# Minibinder design against an Amycolatopsis thioesterase family protein

Target, a thioesterase family protein from Amycolatopsis: MVIPVRTVIYTVTEKDSVRAIELSPEFCRHKPAVMASARLVAVCEWPCMEQLREGLGPHQCSLGVFQHLRHTGPIPIGARIALAARCVSRSGPYSEWEVEVHDGFELVGSAHLGFVVVDQAEFERRRLHGKHPAEARSPVAGQDHEDVRSIVGLGI

Starting binder: MSKAERELEILKRQIRAVFRLILRAAKENTDSDDPDEYREAKKRIEELFEEVIEEIEENGEDFLEDGGDNIIVIDFTVSSPKTPEVTIRIVN

A model of the two together, with the target as the first chain:
Amino acid sequence: MVIPVRTVIYTVTEKDSVRAIELSPEFCRHKPAVMASARLVAVCEWPCMEQLREGLGPHQCSLGVFQHLRHTGPIPIGARIALAARCVSRSGPYSEWEVEVHDGFELVGSAHLGFVVVDQAEFERRRLHGKHPAEARSPVAGQDHEDVRSIVGLGI
Amino acid sequence: MSKAERELEILKRQIRAVFRLILRAAKENTDSDDPDEYREAKKRIEELFEEVIEEIEENGEDFLEDGGDNIIVIDFTVSSPKTPEVTIRIVN
């Protein structure tokens, strides 16, 4: 029987604040100085990705498939939070993970996350090729002004 | 209570919460038709937890010493009731 649980102690900083959100910045700038839920999702994924990374072949990567977060307590900037991650289901390249987030006073969050492991070159060829803005070519390659020719690089 | 002592107590509370998660996971992943499997796993996990708390009480300030950019990783792994392991490391 194997029960691997990876716990990460993460220090919340100003870059994690709801006030740092660039979407609607005037609105967000006036919010309390607490951790943004989007950042909490990203931090919850980190211990899962680290455990997955340890089992990857040299040509493989992991990609998020879904993220379900309940952000149930406030997390002030400067807090240290414990994120305890465990794999709860695995089917081929697909895995599901549960993460509990504890600030030492209460459960402040919980997440259910799905990941898939892919061969990176195959993924780029089969699923991503042709979607890159930089791969779109003008009908006349020599006529582009520079701002039209290249919209790079919206990867995962 | 000093700042360091307060931070150490918070860390111990966080580890206790993780310990309770590990016990729930152990119960979910042991055979309900073999109650000795969970009982043995629980006993080993509780012994490991006491060792972790003792280490934190003796050396915990080292884990909390650095400024806010460090990520402290604490791995709990229960590969069998006989060989539970924990690793504590700091990742920059």
């Amino acid at each position: 029987m194997v029960i691997p649980v990876r716990t990460v102690i993460y220090t919340v900083t100003e870059k994690d604040s709801v006030r740092a959100i660039e979407l609607s910045p005037e609105f967000c700038r006036h919010k309390p100085a607490v951790m943004a839920s989007a950042r909490l999702v990203a931090v919850c994924e980190w211990p899962c990705m680290e455990q997955l990374r340890e089992g990857l072949g040299p040509h493989q990567c992991s990609l998020g498939v879904f993220q379900h977060l309940r952000h149930t307590g406030p997390i002030p900037i400067g807090a240290r939070i414990a994120l305890a991650a465990r794999c709860v289901s695995r089917s081929g390249p697909y895995s599901e993970w549960e993460v509990e987030v504890h600030d030492g006073f209460e459960l402040v969050g919980s997440a259910h996350l799905g990941f898939v492991v892919v061969d990176q070159a195959e993924f780029e060829r089969r699923r991503l090729h042709g979607k890159h803005p930089a791969e779109a070519r003008s009908p006349v390659a020599g006529q582009d002004h520079e701002d039209v020719r290249s919209i790079v690089g919206l990867g995962i | 209570m000093s700042k360091a002592e307060r931070e150490l107590e918070i860390l111990k509370r966080q580890i206790r919460a993780v310990f309770r998660l590990i016990l729930r996971a152990a119960k979910e992943n042991t055979d309900s038709d073999d109650p000795d499997e969970y009982r043995e796993a629980k006993k080993r996990i509780e012994e490991l937890f006491e060792e972790v708390i003792e280490e934190i009480e003796e050396n915990g300030e080292d884990f909390l010493e650095d400024g806010g950019d460090n990520i402290i990783v604490i791995d709990f792994t229960v590969s069998s009731p006989k060989t539970p392991e924990v690793t504590i490391r700091i990742v920059n």

All structures and outcomes here are computed predictions, and none has been tested by experiment.

1. Candidate L11F+N29H edits the binder's first helix, where Leu11 rests on target Ile9 and Asn29 on target Met1. It scores level with the parent, the starting binder, and is not kept. Both rings keep the same partners, suggesting that the extra bulk adds little. Binder Ser80 loses its backbone hydrogen bond to target Met1.

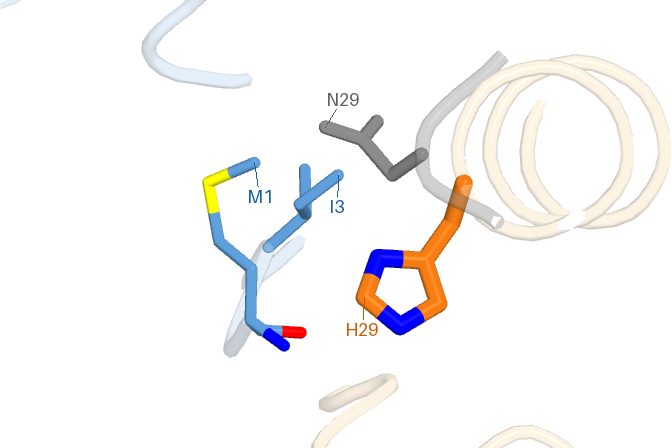
N29H beside target Met1 and Ile3, with the old side chain gray, the new one orange and target residues blue. Dashes in these pictures mark polar contacts in a single prediction; the text counts only contacts that most of the models share.

2. L21F+V78A changes Leu21, which lies against target Ala84 and Glu100, and Val78, whose backbone pairs with target Ile3. The calculation favors this candidate, and it becomes the parent. Phe21 extends its reach to target Val5, Ala85, Arg86 and Glu98, while Ala78 keeps the pairing and settles against Ile3. The broad ring probably covers the target's sheet better, though either edit could contribute.

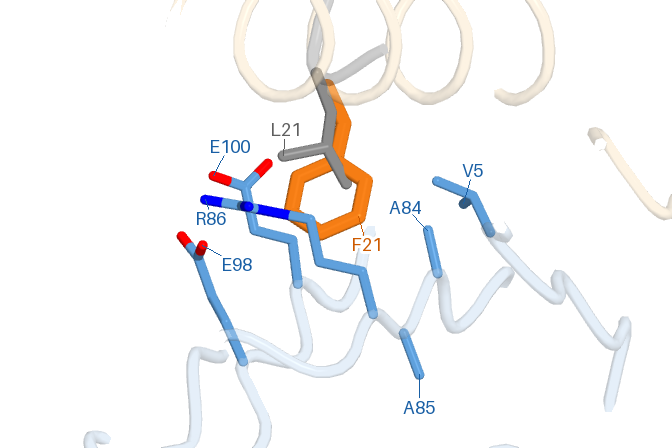
L21F with target Val5, Ala84, Ala85, Arg86, Glu98 and Glu100.

3. F21S+F76M+S79G replaces that ring, along with Phe76, which pairs with target Val5 and touches Ile3, and Ser79, which grazes target Met1 and Val2. The edits are expected to reduce affinity. Ser21 offers only a hydrogen bond to target Glu100, Met76 loses the pairing, and Gly79 has no lasting contact. Lost nonpolar coverage and a looser strand are both plausible causes.

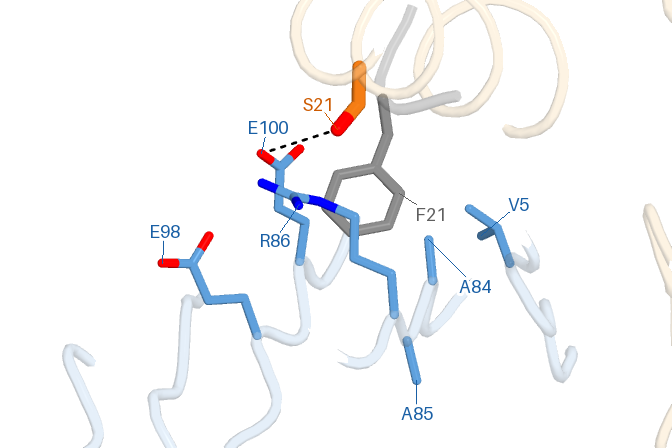
F21S with target Val5, Ala84, Ala85, Arg86, Glu98 and Glu100.

4. In A17S+V18A+I74W+A78F, the old Ala17 touches target His102, Val18 touches target Thr7 and Ala84, and Ile74 and Ala78 pair with target Thr7 and Ile3. The candidate scores below the parent. Ser17 and Trp74 keep the existing contacts, but Ala18 loses Ala84 and Phe78 leaves Ile3. A ring may be too large for that end of the binder's strand.

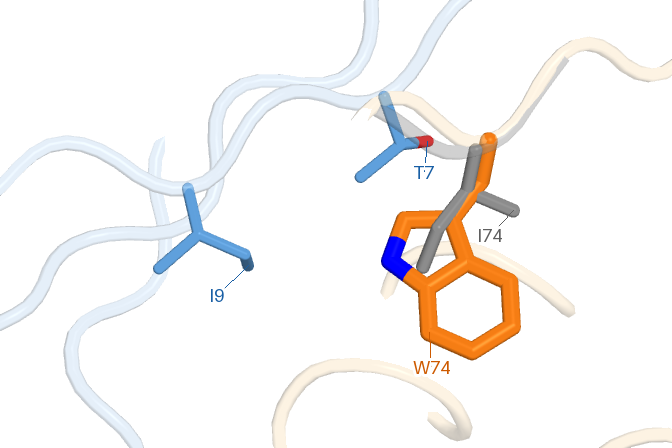
I74W near target Thr7 and Ile9.

5. L64K+I74V+F76R+A78M alters Leu64, which leans on target Arg80, and the strand residues paired with target Thr7, Val5 and Ile3. By the model, this candidate is less likely to bind. The binder shifts, no edited residue holds a steady contact, and binder Asp75 loses its salt bridge to target Arg6. Arginine probably suits Phe76's nonpolar site poorly, and Lys64 may be repelled by Arg80.

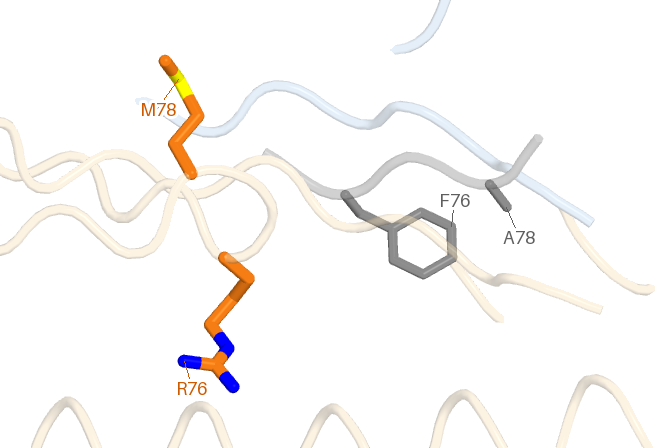
A78M and F76R, with the old binder laid onto the new pose and no target residue close enough to draw.

6. E37M+L64D changes Glu37, at the fringe of target Met1, and Leu64, against target Arg80. This pair is expected to hurt. Asp64 forms no salt bridge and only brushes Arg80, while Met37 and binder Thr30 and Ser80 lose touch with Met1. An opposite charge nearby is apparently no guarantee of an ion pair.

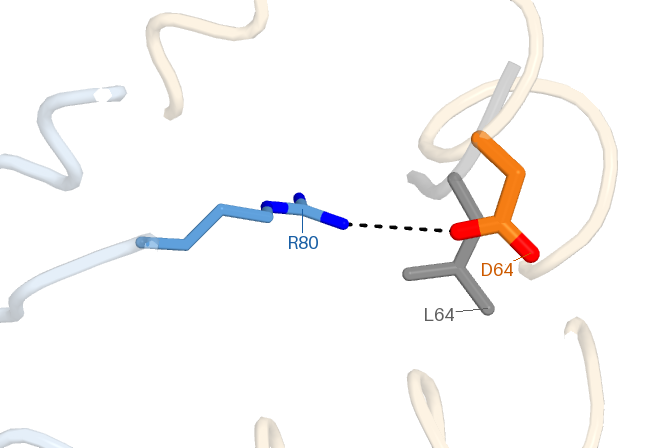
L64D beside target Arg80.

7. E28D+E65G shortens Glu28, which forms a salt bridge with target Arg86, and removes the side chain of Glu65, which skims target Arg80. The edits are expected to enhance affinity and are carried forward. Asp28 keeps the bridge, Gly65 has no steady contact, and binder Ser80 loses its bond to target Met1. The contacts do not explain the gain.

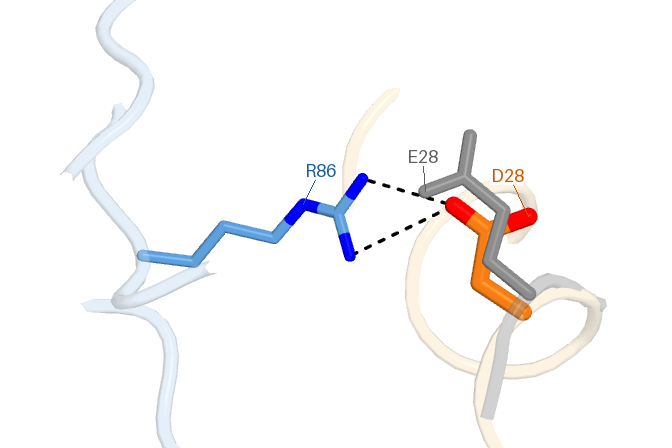
E28D beside target Arg86.

8. A26M+I74E+D75L+F76L edits Ala26, which grazes target Met1, and consecutive strand residues: Ile74 and Phe76 pair with target Thr7 and Val5, and Asp75 bridges to target Arg6. The calculation strongly disfavors it. Glu74 takes over the bridge but sits near the like charge of target Glu54. Binder Val73 now pairs with Thr7, and the contacts with target Ile9 and Trp46 made by binder Ile72 and Ile71 disappear. The strand seems to have slipped out of register, perhaps because its acidic residue has moved.

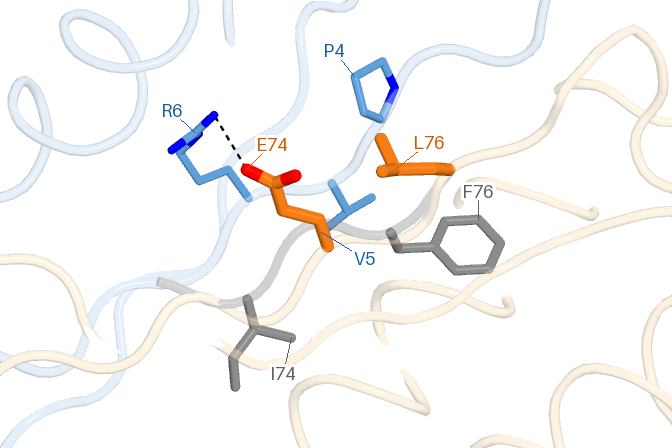
I74E and F76L near target Pro4, Val5 and Arg6, with the old binder laid onto the new pose.

9. S79V+T87S changes Ser79, in faint contact with target Met1 and Val2, and Thr87, on the binder's second strand without a steady target contact. The candidate scores far below the parent. Both positions keep their marginal roles, and binder Ile71 adds a contact with target Val8, so the contacts leave the drop unexplained.

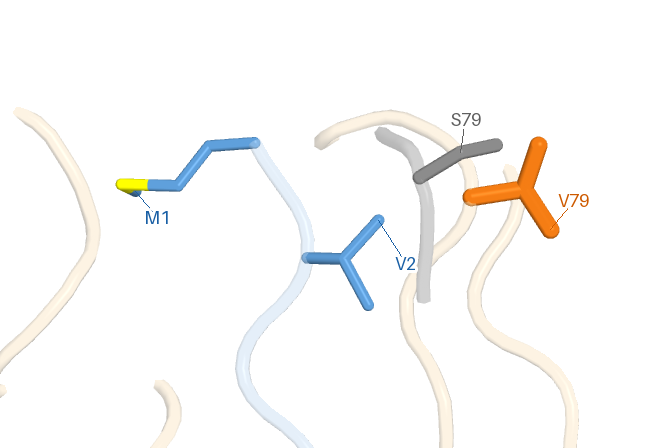
S79V near target Met1 and Val2.

10. In Q14E+A25E+G68N, the old Gln14 hydrogen-bonds to the backbone of target Arg80 and His102, Ala25 touches target Arg86, and Gly68's backbone bonds to target Thr11. A large reduction in affinity is predicted. Glu14 and Asn68 lose those bonds. Glu25 bridges to Arg86, but binder Asp28 no longer does, and binder Phe21 covers less of the sheet. Enclosing a charge at position 14, beside target Ala82 and Asp103, is probably costly.

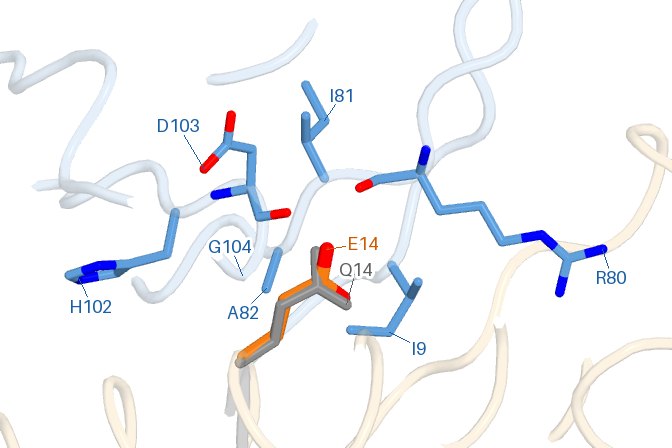
Q14E among target Ile9, Arg80, Ile81, Ala82, His102 and Asp103.

11. A17Y+I71M+F76I replaces Ala17, Ile71 and Phe76, which lie against target His102, Trp46 and Val5 respectively. By the model, the candidate is much less likely to bind. Tyr17 adds a hydrogen bond to target Glu100 and touches Leu107, Met71 adds target Val8, and Ile76 keeps only its backbone pairing. Losing the ring against Val5 may outweigh these additions, or tyrosine may crowd the helix.

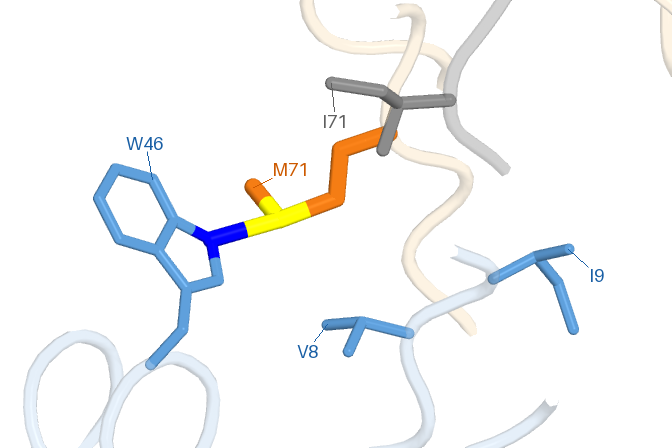
I71M with target Val8, Ile9 and Trp46.

12. Q14I+D33S+T77I+S79V changes Gln14, with its bonds to the target backbone; Asp33, which has no steady contact; Thr77, which grazes target Pro4; and Ser79, near target Met1 and Val2. It scores above the parent and replaces it. Ile14 nestles among target Ile9, Arg80, Ala82 and Asp103, Ile77 reaches target Val2, and positions 33 and 79 gain nothing. Nonpolar contact may repay the lost hydrogen bonds at 14. S79V also appears in candidate 9, so it does not decide the outcome alone.

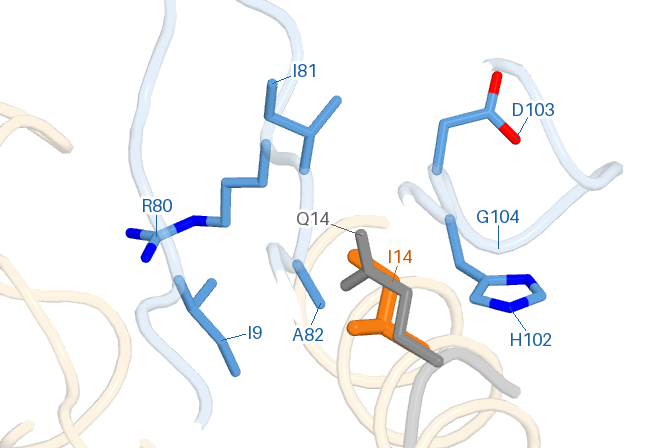
Q14I among target Ile9, Arg80, Ile81, Ala82, His102 and Asp103.

13. N70G+I77L edits Asn70, hydrogen-bonded to target Arg80, and Ile77, against target Val2. The calculation disfavors the pair. Gly70 makes only glancing contacts, Leu77 turns to target Pro4, and binder Leu64 loses a backbone bond to Arg80. The binder's loop likely holds that arginine less well, and leucine generally suits a strand less than isoleucine does.

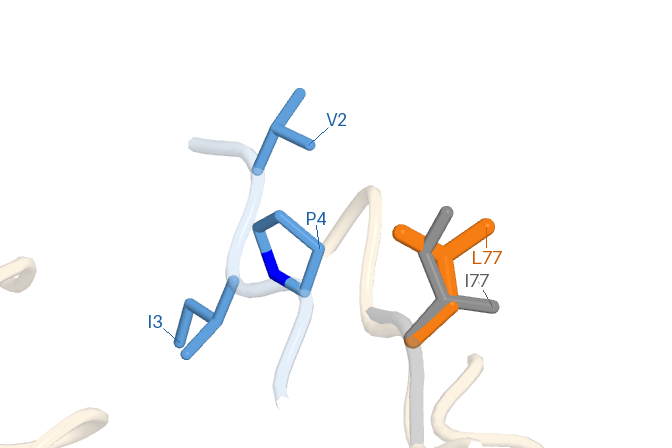
I77L beside target Val2, Ile3 and Pro4.

14. A41L+L64V+D69N changes Ala41, on the second helix with no steady contact; Leu64, whose backbone bonds to target Arg80; and Asp69, which skims target Thr11. These edits are expected to help, and the candidate becomes the parent. The new residues touch the target only lightly, Leu41 at Met1 and Ile3. Binder Glu37 now meets Met1, and binder Asn70 bonds to Arg80 through its backbone. The benefit may be indirect, as no edited side chain clearly accounts for it.

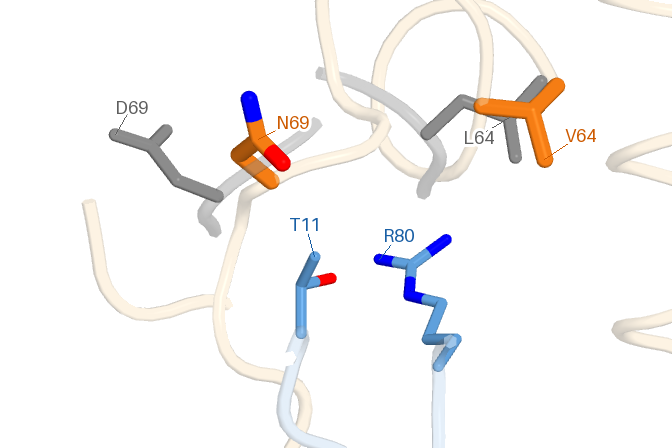
L64V and D69N near target Thr11 and Arg80.

15. R24H+I72D replaces Arg24, salt-bridged to target Glu100, and Ile72, which both pairs with and rests on target Ile9. The candidate is expected to reduce affinity and is dropped. His24 loses the bridge, Asp72 keeps only the backbone pairing, and binder Ile14 draws away from target Arg80 and Ala82. Both the missing ion pair and a charge beside nonpolar Ile9 probably count against it.

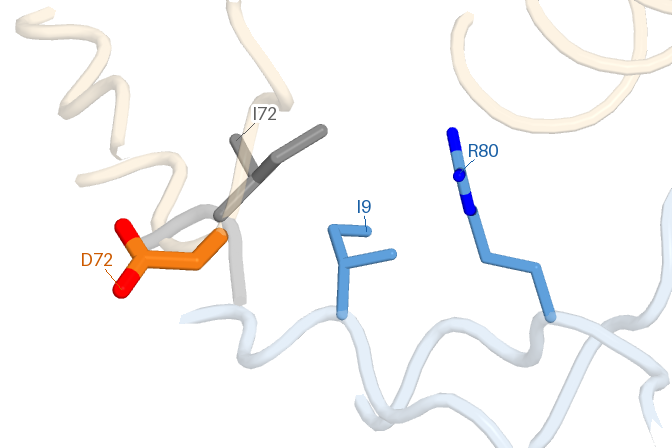
I72D near target Ile9 and Arg80.

The best design is candidate 14, which carries Q14I+L21F+E28D+D33S+A41L+L64V+E65G+D69N+T77I+V78A+S79V. It scores far above the starting binder, with a confidently predicted interface.

Final binder: MSKAERELEILKRIIRAVFRFILRAAKDNTDSSDPDEYRELKKRIEELFEEVIEEIEENGEDFVGDGGNNIIVIDFIAVSPKTPEVTIRIVN

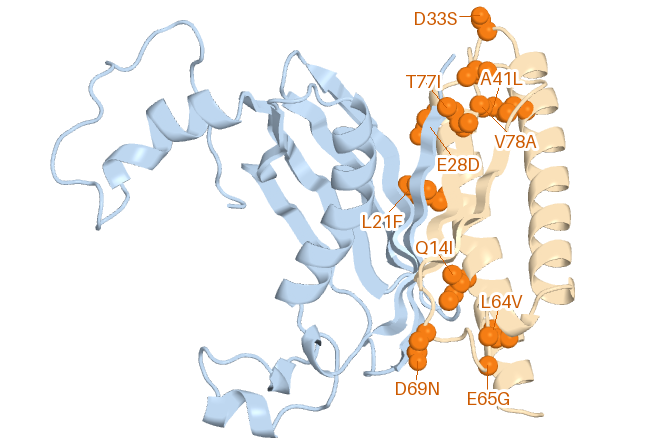
The final complex, with the target pale blue, the binder pale orange and side chains that differ from the start as orange spheres.

The predictions favor a binder that pairs a strand with the target's first strand and lays a helix across the neighboring sheet. Since every candidate combines edits, the preferences at single positions are inferences.

On the strand, binder Ile72, Ile74, Phe76 and Ala78 pair with target Ile9, Thr7, Val5 and Ile3. The calculation favors nonpolar side chains here, with a ring at 76 and a small residue at 78. Between them, binder Asp75 meets target Arg6, while binder Ile71 covers target Trp46.

On the helix, it favors isoleucine at 14 by target Ala82, a small residue at 17 by target His102, and an aromatic ring at 21 over target Val5 and Ala84. Binder Arg24 and an acid at 28 complement target Glu100 and Arg86. The loop around binder Asn70 holds target Arg80 through backbone hydrogen bonds.

The predictions weigh against charges at binder positions 14, 64, 72, 74 and 76, against bulk at 78, and against giving up the rings at 21 and 76. They also disfavor new salt bridges that displace existing ones, and any edit that pulls the strand out of register.